Researcher: The target is the HTH-type transcriptional repressor yvoA from Eubacteriales, possibly just one domain of it.

Target sequence: MILNLDFNSDIPIYTQIKEQIIKSIATGDLKLNESLPSVRNMAEEIGVNLHTVNKSYNLLKDEGYINIDRRKGAIVNTLPLEKKMTMLKKSNLH

Starting antibody Fv, numbered sequentially along each chain: VH: EVKLLESGPGLVAPSESLSITCTISGFDITKAGISWIRQPPGKGLEWLGVILLKGKTIFNSLFKSRLSITRDNSKSQVFLEMDSLQTDDTAMYYCAKYKVDAGFDYWGQGTSVTVSS VL: EIVMTQSPKFMSTSIGDRVNITCKATQNIYNYVTWYQQKPGQSPQALIFLASKRFTGVPARFTGSGSGTDFTLTINNVKSEDLADYFCLQIFSMPQTFGSGTKLEIK

The predicted pose of the binder on its target:
């Protein structure tokens, strides 16, 4: 998974991280039950402080895109996107 | 036993290019960022850019059109290229190991670059 | 774009004195400050990270404090070998930026 951050943007870095991870789930580049890097490993890989990466991971958790597993860390959950797809299918009915 | 050693040309004519090599031992260069920093004579430090663990680069916007940072993992070397040098690019050039919560914890000894006709 | 305003620019002190060097950031950087010492003719050496933690081998007379926007490096019981330039660095966000430096002279 590759994140392309814009440090000159008005969009906060923690939002950019979150949205790009959600996009990777939507495209299938991150699969159900796949582990994200630890906060420290992600921070070192993208050159972002631990506080900012942790904020992004907490937002992803709160929105249901990841779950915390004691052994495996941050685990991808596809259910929020699956629920959106189901709701879009229902809305196409009259 | 972490060591970084810069090697550069010393003297560069104006408008020419600069190439500096950082040779690293004592750690795996794919496990930390490697940054370039310069110090004009009698002046403060200027961050130039970094190459991160997986090869992504981030440059200081003041220099980014003139800079390239690359590496050769098999040789444990990182390379700085800078184009269109002028006399105000005269400085000591350092490479340093970068960690997100520590900053630049190990520095090379630096290599002096003079831009003069 | 985070500017680190460092003061004083110059300081002259005596052996045994206590010295304070300050850096102020233009925005909240939490504790993401690193302090450096640069002795004449040498490359910078890391002293303090995360505002207050000493790097291995750094004497206890060097202490760091502060959070948010205001940070202080304190040198207690100054010794002759402390003749150097001192710099702060913010590592909260790229581009990383240094303070302008403090030259410490020993009388």
């Amino acid at each position: 998974m590759i994140l392309n951050l814009d440090f000159n943007s008005d969009i906060p870095i923690y939002t950019q991280i979150k949205e790009q991870i959600i996009k990777s789930i939507a495209t299938g580049d991150l699969k159900l039950n796949e582990s994200l890097p630890s906060v420290r490993n992600m921070a070192e890989e993208i050159g972002v402080n631990l506080h900012t990466v942790n904020k992004s991971y907490n937002l992803l958790k709160d929105e249901g895109y990841i779950n915390i597993d004691r052994r495996k860390g941050a685990i991808v959950n596809t259910l929020p996107l699956e629920k959106k797809m189901t709701m879009l299918k229902k809305s196409n009915l009259h | 036993e972490v060591k970084l050693l810069e090697s550069g040309p010393g003297l560069v004519a104006p408008s020419e290019s600069l190439s500096i090599t950082c040779t690293i031992s004592g750690f795996d260069i794919t496990k930390a960022g490697i940054s370039w920093i310069r110090q004009p004579p009698g002046k403060g430090l200027e961050w130039l850019g970094v190459i991160l663990l997986k090869g992504k680069t981030i440059f200081n916007s003041l220099f980014k059109s003139r800079l390239s940072i690359t590496r050769d993992n098999s040789k444990s070397q990182v390379f700085l290229e800078m184009d269109s040098l002028q006399t105000d690019d005269t400085a000591m050039y350092y490479c340093a190991k970068y960690k997100v919560d520590a900053g630049f914890d190990y520095w090379g000894q630096g290599t002096s670059v003079t831009v003069s006709s | 774009e985070i500017v680190m305003t460092q003061s004083p620019k110059f300081m002259s002190t005596s052996i045994g004195d206590r010295v304070n060097i300050t850096c102020k950031a233009t925005q909240n950087i939490y504790n993401y400050v690193t302090w450096y010492q640069q002795k004449p003719g040498q490359s910078p050496q890391a002293l303090i990270f995360l505002a207050s933690k000493r790097f291995t081998g750094v004497p206890a007379r060097f202490t760091g404090s502060g959070s948010g926007t205001d940070f202080t490096l304190t040198i207690n019981n100054v010794k002759s070998e402390d003749l150097a330039d001192y710099f702060c660095l913010q590592i909260f966000s790229m581009p990383q930026t240094f303070g302008s430096g403090t030259k410490l002279e020993i009388k």

Modeller: Every structure and outcome here is predicted, and none is measured.

Researcher: If heavy Lys99Arg and light Phe92Leu are the only changes, does binding stay the same?

Modeller: No, predicted binding falls sharply. In the parent, heavy Lys99 forms a salt bridge with target Glu44, and light Phe92 lies against target Asn49, bonding to it through the backbone. The mutant has no reliable placement, so the cause is unclear.

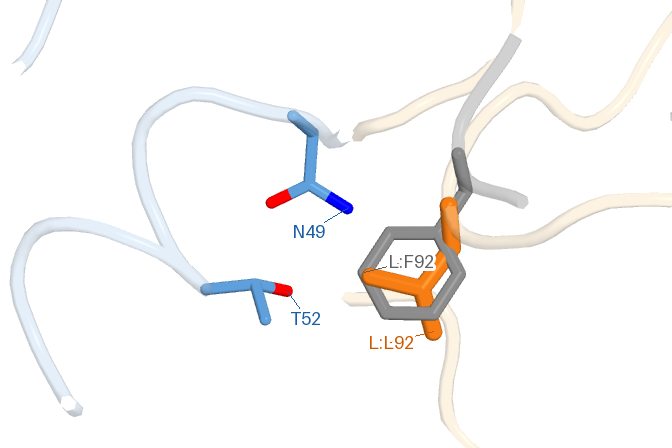
Light Phe92Leu near target Asn49 and Thr52, with the old side chain gray, the new one orange and target residues blue. Each close-up shows one of several predicted models, with close polar atoms joined by dashes; a bond that most other predictions lack is treated as absent in the text.

Researcher: How do heavy Ile58Val and light Tyr30Leu change the interaction?

Modeller: They strengthen it in the prediction, and this becomes the parent. Heavy Val58 still meets target Phe7. Light Leu30 gives up tyrosine's hydrogen bond to target His51 but stays against it, so nonpolar contact may suffice there. Heavy Asp101 gains a hydrogen bond to the target's Leu50 backbone.

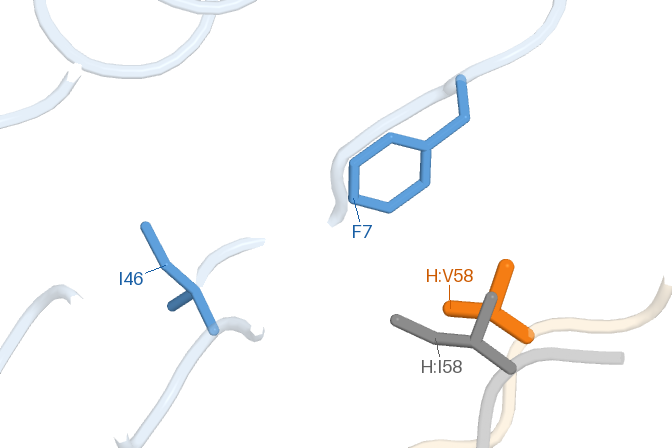
Heavy Ile58Val near target Phe7 and Ile46.

Researcher: How does heavy Lys56Asn with light Tyr32Asn stack up against the parent?

Modeller: Behind it in predicted binding. Heavy position 56 trades its hydrogen bond with target Asn4 for one to the Glu45 backbone. Light Tyr32, in CDR-L1, covers target Asn49 and His51 and bonds to the His51 backbone, whereas the shorter asparagine only grazes Asn49.

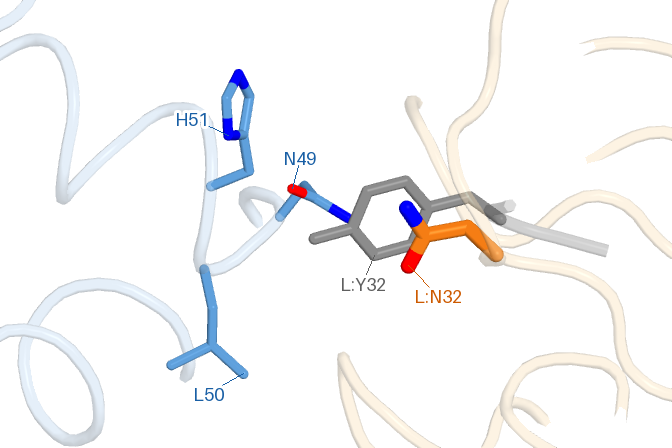
Light Tyr32Asn near target Asn49, Leu50 and His51.

Researcher: With heavy Asp101Asn and light Phe92Tyr, does the antibody hold on as well?

Modeller: No, its predicted hold is far weaker, and it shifts on the target. Heavy residue 101 leaves target Leu50 for Ser35 and Pro37, while light residue 92 leaves target Asn49 for Ser38. Losing the CDR-H3 charge may unsettle the placement.

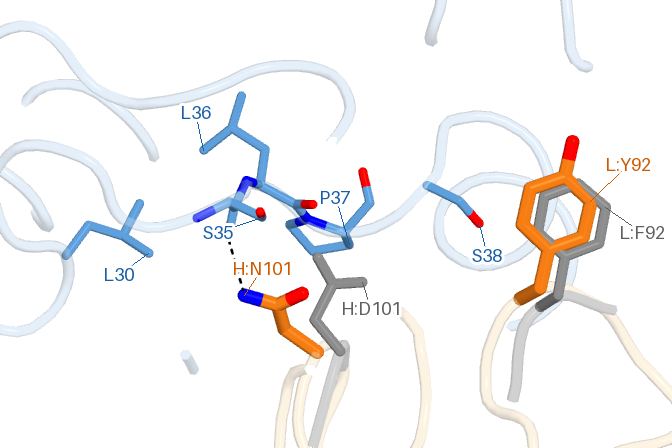
Heavy Asp101Asn and light Phe92Tyr near target Ser35, Pro37 and Ser38, with the old binder laid onto the new pose.

Researcher: Does binding stay the same with light Phe92Tyr and Ser93Thr?

Modeller: No, it is predicted to rise, and both edits carry forward. In CDR-L3, Tyr92 keeps the backbone bond to target Asn49, and Thr93 newly brushes target Phe7. Heavy Val100 regains a backbone bond to target Glu44. Tyrosine thus seems acceptable, casting suspicion on heavy Asp101Asn in the previous mutant.

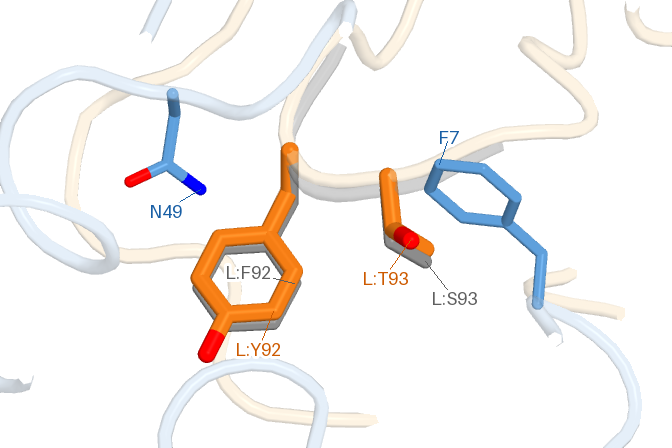
Light Phe92Tyr and Ser93Thr near target Phe7 and Asn49.

Researcher: What do heavy Val58Leu and light Tyr32Val do to the interaction?

Modeller: They weaken it in the model. Heavy Leu58 still meets target Phe7. Light Val32 reaches target Asn49 but loses His51, probably because it has neither tyrosine's length nor its hydroxyl.

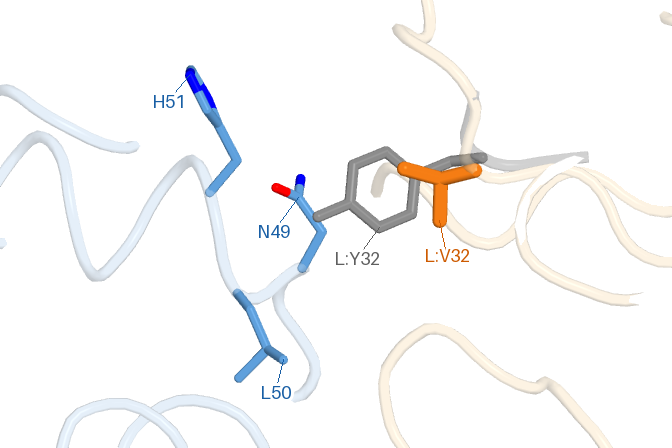
Light Tyr32Val near target Asn49, Leu50 and His51.

Researcher: Where does heavy Leu53Gly with light Tyr32Ile stand against the parent?

Modeller: Far behind, by prediction. Heavy Leu53, in CDR-H2, rests against Glu44 and Glu45 on a target helix, and glycine has no side chain to do that. Light Ile32, like valine, keeps target Asn49 and loses His51.

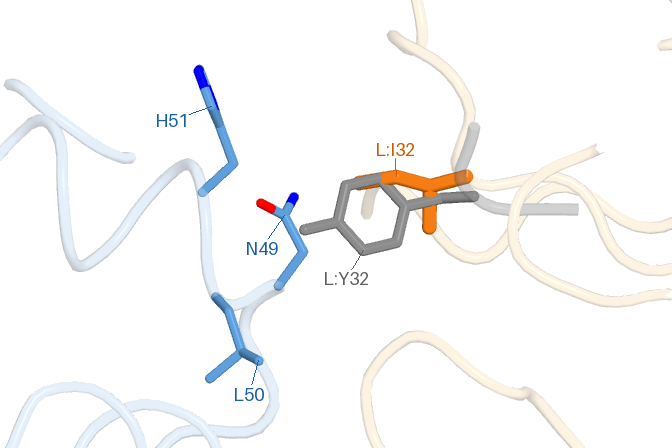
Light Tyr32Ile near target Asn49, Leu50 and His51.

Researcher: Does the mutant with light Leu30Gly and Tyr32His hold on as well?

Modeller: No, it is expected to hold less well. Both parent residues touch target His51, and neither replacement does. Light His32 still meets target Asn49, so an aromatic ring alone seems insufficient to replace tyrosine.

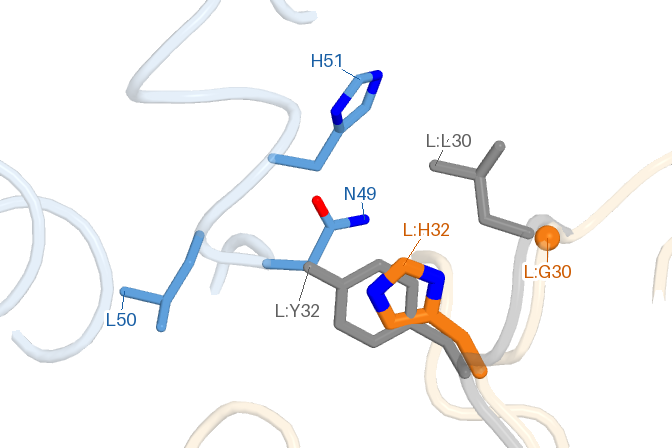
Light Tyr32His and Leu30Gly near target Asn49, Leu50 and His51.

Researcher: With heavy Val100Trp and light Tyr32Asn, is binding unchanged?

Modeller: No, predicted binding drops steeply, and the complex has no dependable arrangement. Heavy Val100, in CDR-H3, nestles among target Ala43, Glu44, Gly47, Val48 and Leu50. Tryptophan may be too bulky there, though light Tyr32 is gone too.

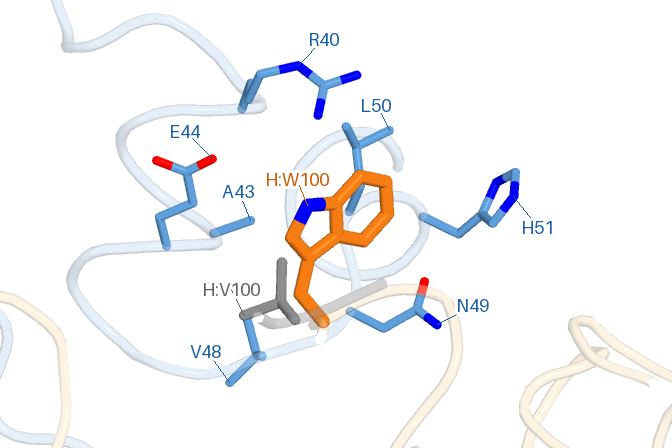
Heavy Val100Trp near target Ala43, Glu44, Val48 and Leu50.

Researcher: How do heavy Val100Leu and light Tyr32Glu affect the interaction?

Modeller: They greatly weaken it in the prediction. Heavy Leu100 reaches target Arg40 but loses Gly47, Val48 and the backbone bond to Glu44, suggesting a poorer fit. Light Glu32 hydrogen bonds to target Asn49 but leaves His51.

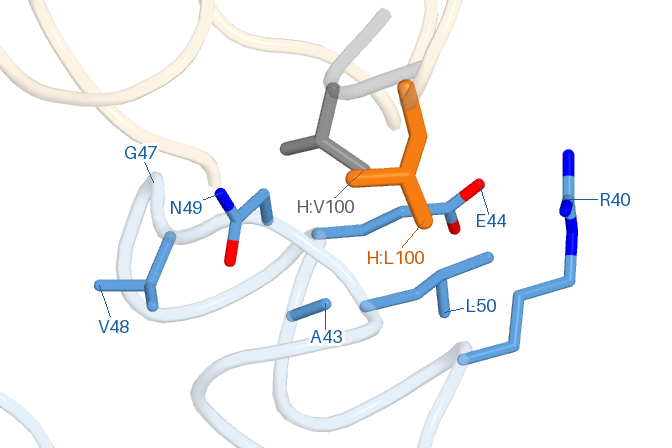
Heavy Val100Leu near target Arg40, Glu44, Gly47 and Val48.

Researcher: How does heavy Leu52Asn with heavy Lys56Arg compare with the parent?

Modeller: Its predicted binding is far behind. Heavy Arg56 keeps the bond to target Asn4 and adds contact with Ile2. Heavy Leu52 covers target Ile46 and Gly47, while polar asparagine only skims Glu45. Losing that nonpolar contact is the likelier cost.

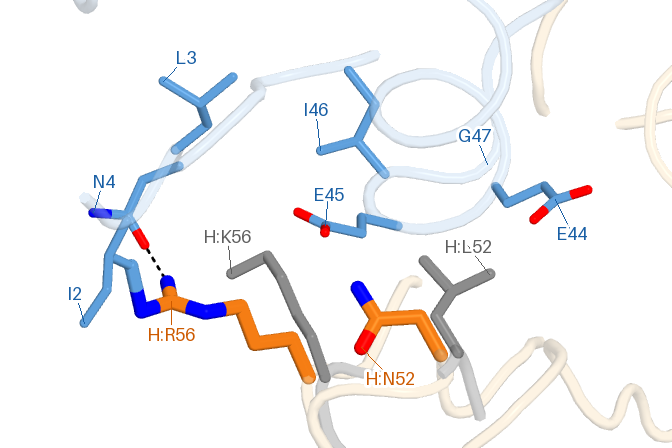
Heavy Leu52Asn and Lys56Arg near target Ile2, Asn4, Glu45, Ile46 and Gly47.

Researcher: Does heavy Leu53Gly with light Ile91Leu hold the target as well?

Modeller: No, the modelled hold is much weaker. Light residue 91 grazes target Asn49 either way, while heavy Gly53 again loses target Glu44 and Glu45. Light Tyr32 is intact this time, which suggests heavy Leu53 matters in its own right.

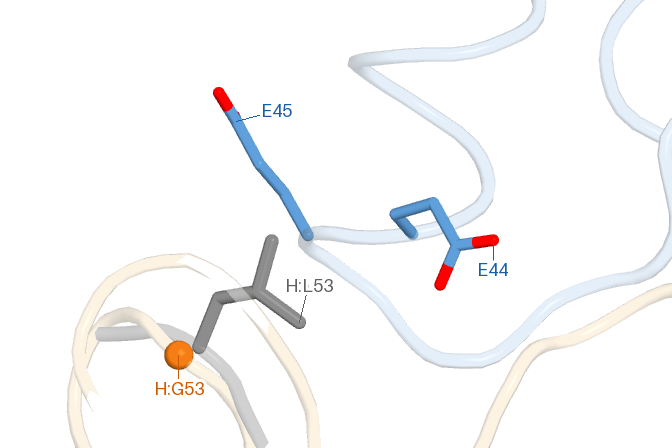
Heavy Leu53Gly near target Glu44 and Glu45.

Researcher: If heavy Val100Thr and light Gln96Arg are the only differences, does binding stay level?

Modeller: No, predicted binding increases, making this the parent. Heavy Thr100 is shaped like valine but keeps only target Leu50. Light Arg96 reaches the backbone of target Gly47 with a hydrogen bond, where glutamine had no steady contact. Heavy Asp101 swaps its salt bridge with target Arg40 for the Leu50 backbone bond. These backbone bonds may outweigh the lost contacts.

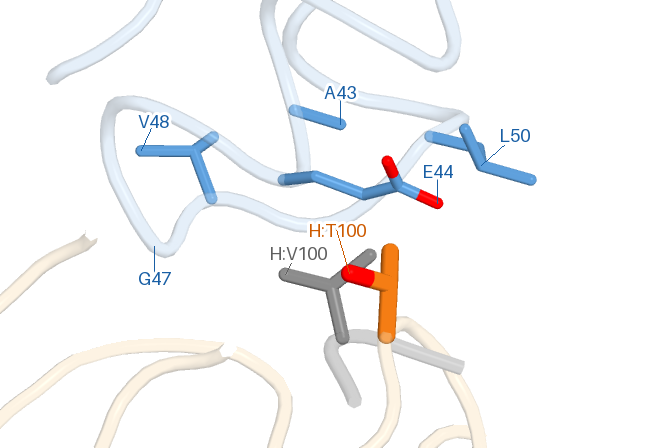
Heavy Val100Thr near target Ala43, Glu44, Gly47, Val48 and Leu50.

Researcher: How do heavy Thr100Asn and light Leu30Pro change the interaction?

Modeller: The prediction is a much weaker one. Heavy Asn100 touches target Glu44 instead of Leu50, perhaps for lack of threonine's methyl group. Light Pro30 loses target His51 and may also constrain its loop.

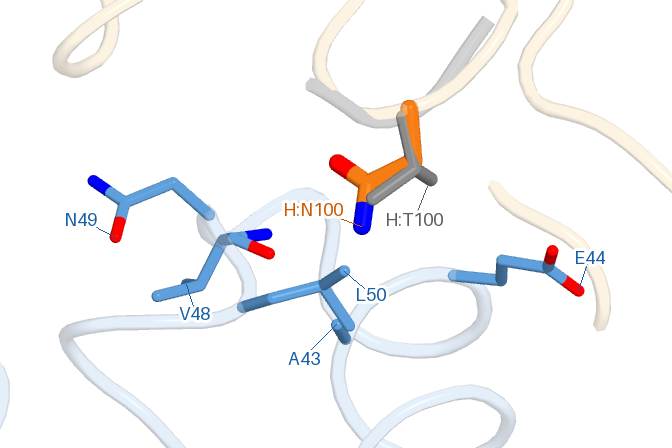
Heavy Thr100Asn near target Glu44 and Leu50.

Researcher: How does light Leu30Asp with light Ile91Met stack up?

Modeller: Far behind the parent in predicted binding. Light residue 91 still only brushes target Asn49. Short, charged Asp30 hardly reaches target His51, which fits a need for a larger, uncharged side chain there.

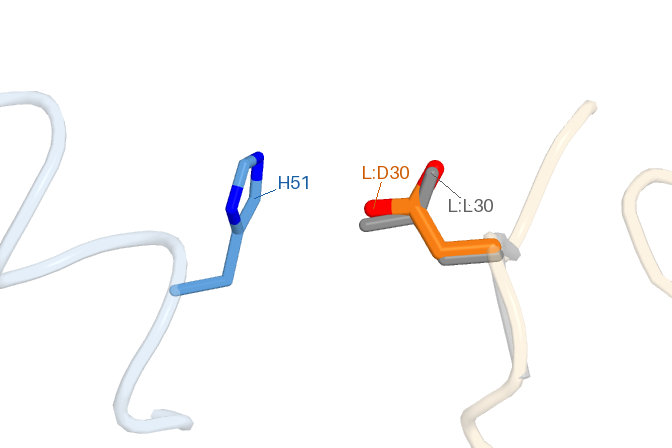
Light Leu30Asp near target His51.

Researcher: With heavy Val58Ile and Thr100Val, does the antibody hold on as well?

Modeller: No, it is predicted to hold less well. Both edits restore starting residues. Heavy Ile58 still meets target Phe7, and heavy Val100 adds target Ala43 and Glu44 to Leu50. The contacts do not explain the decline.

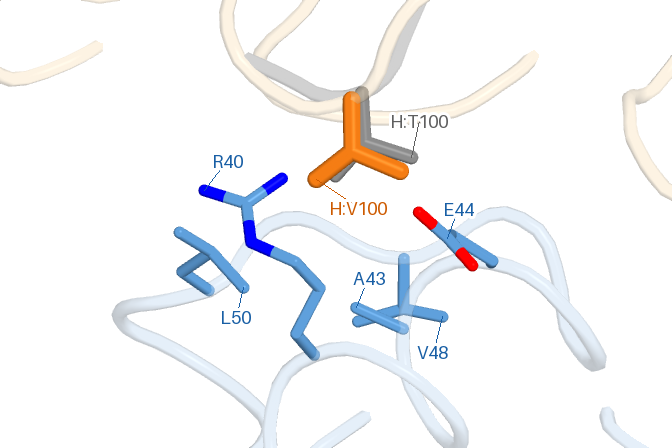
Heavy Thr100Val near target Ala43, Glu44 and Leu50.

Researcher: Does binding stay the same with light Ile91Thr and Tyr92Thr?

Modeller: No, computed binding falls a long way. Light Thr91 still skims target Asn49, and light Thr92 still bonds to it through the backbone. With contacts so similar, the reason is uncertain, though the larger side chains may support CDR-L3's shape.

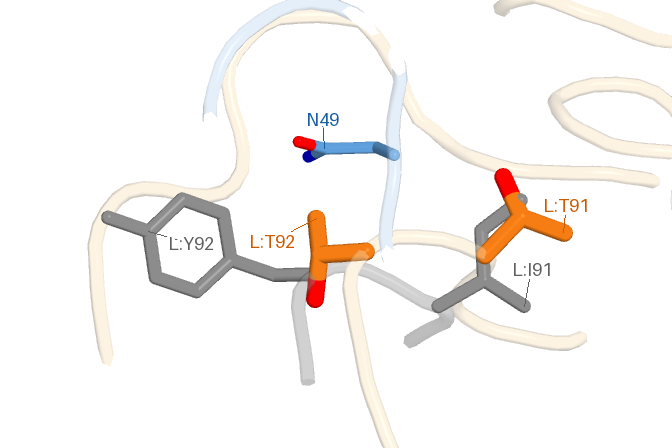
Light Tyr92Thr and Ile91Thr near target Asn49.

Researcher: Which design is best overall?

Modeller: The one with heavy Ile58Val and Val100Thr, and light Tyr30Leu, Phe92Tyr, Ser93Thr and Gln96Arg. It is predicted to bind far better than the start, with a confidently modelled interface.

Final sequence: VH: EVKLLESGPGLVAPSESLSITCTISGFDITKAGISWIRQPPGKGLEWLGVILLKGKTVFNSLFKSRLSITRDNSKSQVFLEMDSLQTDDTAMYYCAKYKTDAGFDYWGQGTSVTVSS VL: EIVMTQSPKFMSTSIGDRVNITCKATQNILNYVTWYQQKPGQSPQALIFLASKRFTGVPARFTGSGSGTDFTLTINNVKSEDLADYFCLQIYTMPRTFGSGTKLEIK

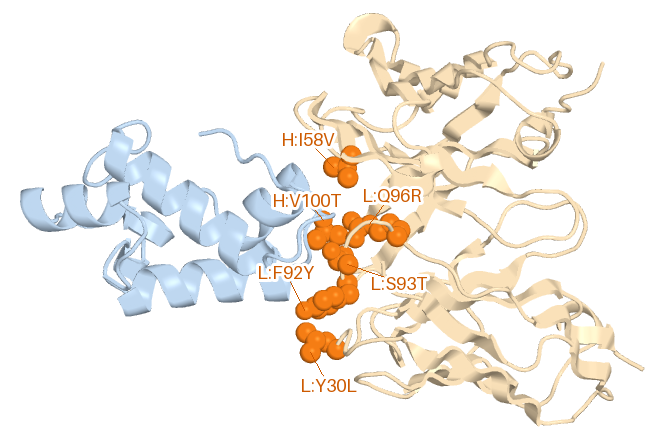
The final complex, with the target pale blue, the binder pale orange and side chains that differ from the start as orange spheres.

Researcher: What does this target want from a binder?

Modeller: The predictions favor covering the target from Glu44 to His51, along with Phe7, though the edits come in pairs and individual roles are inferred. On the heavy chain, that means nonpolar Leu52 and Leu53 against target Glu44 to Ile46, Lys54 paired with target Glu45, and Lys56 bonding to target Asn4. Compact heavy Val58 and light Met94 meet target Phe7. At target Leu50, the predictions favor a small, branched side chain at heavy 100, preferably threonine, with Asp101 bonding to the target's backbone.

On the light chain, they favor Tyr32 spanning target Asn49 and His51, Leu30 against His51, Ile91 and an aromatic residue 92 beside Asn49, and long Arg96 reaching the Gly47 backbone.

They argue against replacing light Tyr32 or heavy Asp101, putting a polar residue at heavy 52 or glycine at heavy 53, enlarging heavy 100, and using glycine, proline or aspartate at light 30.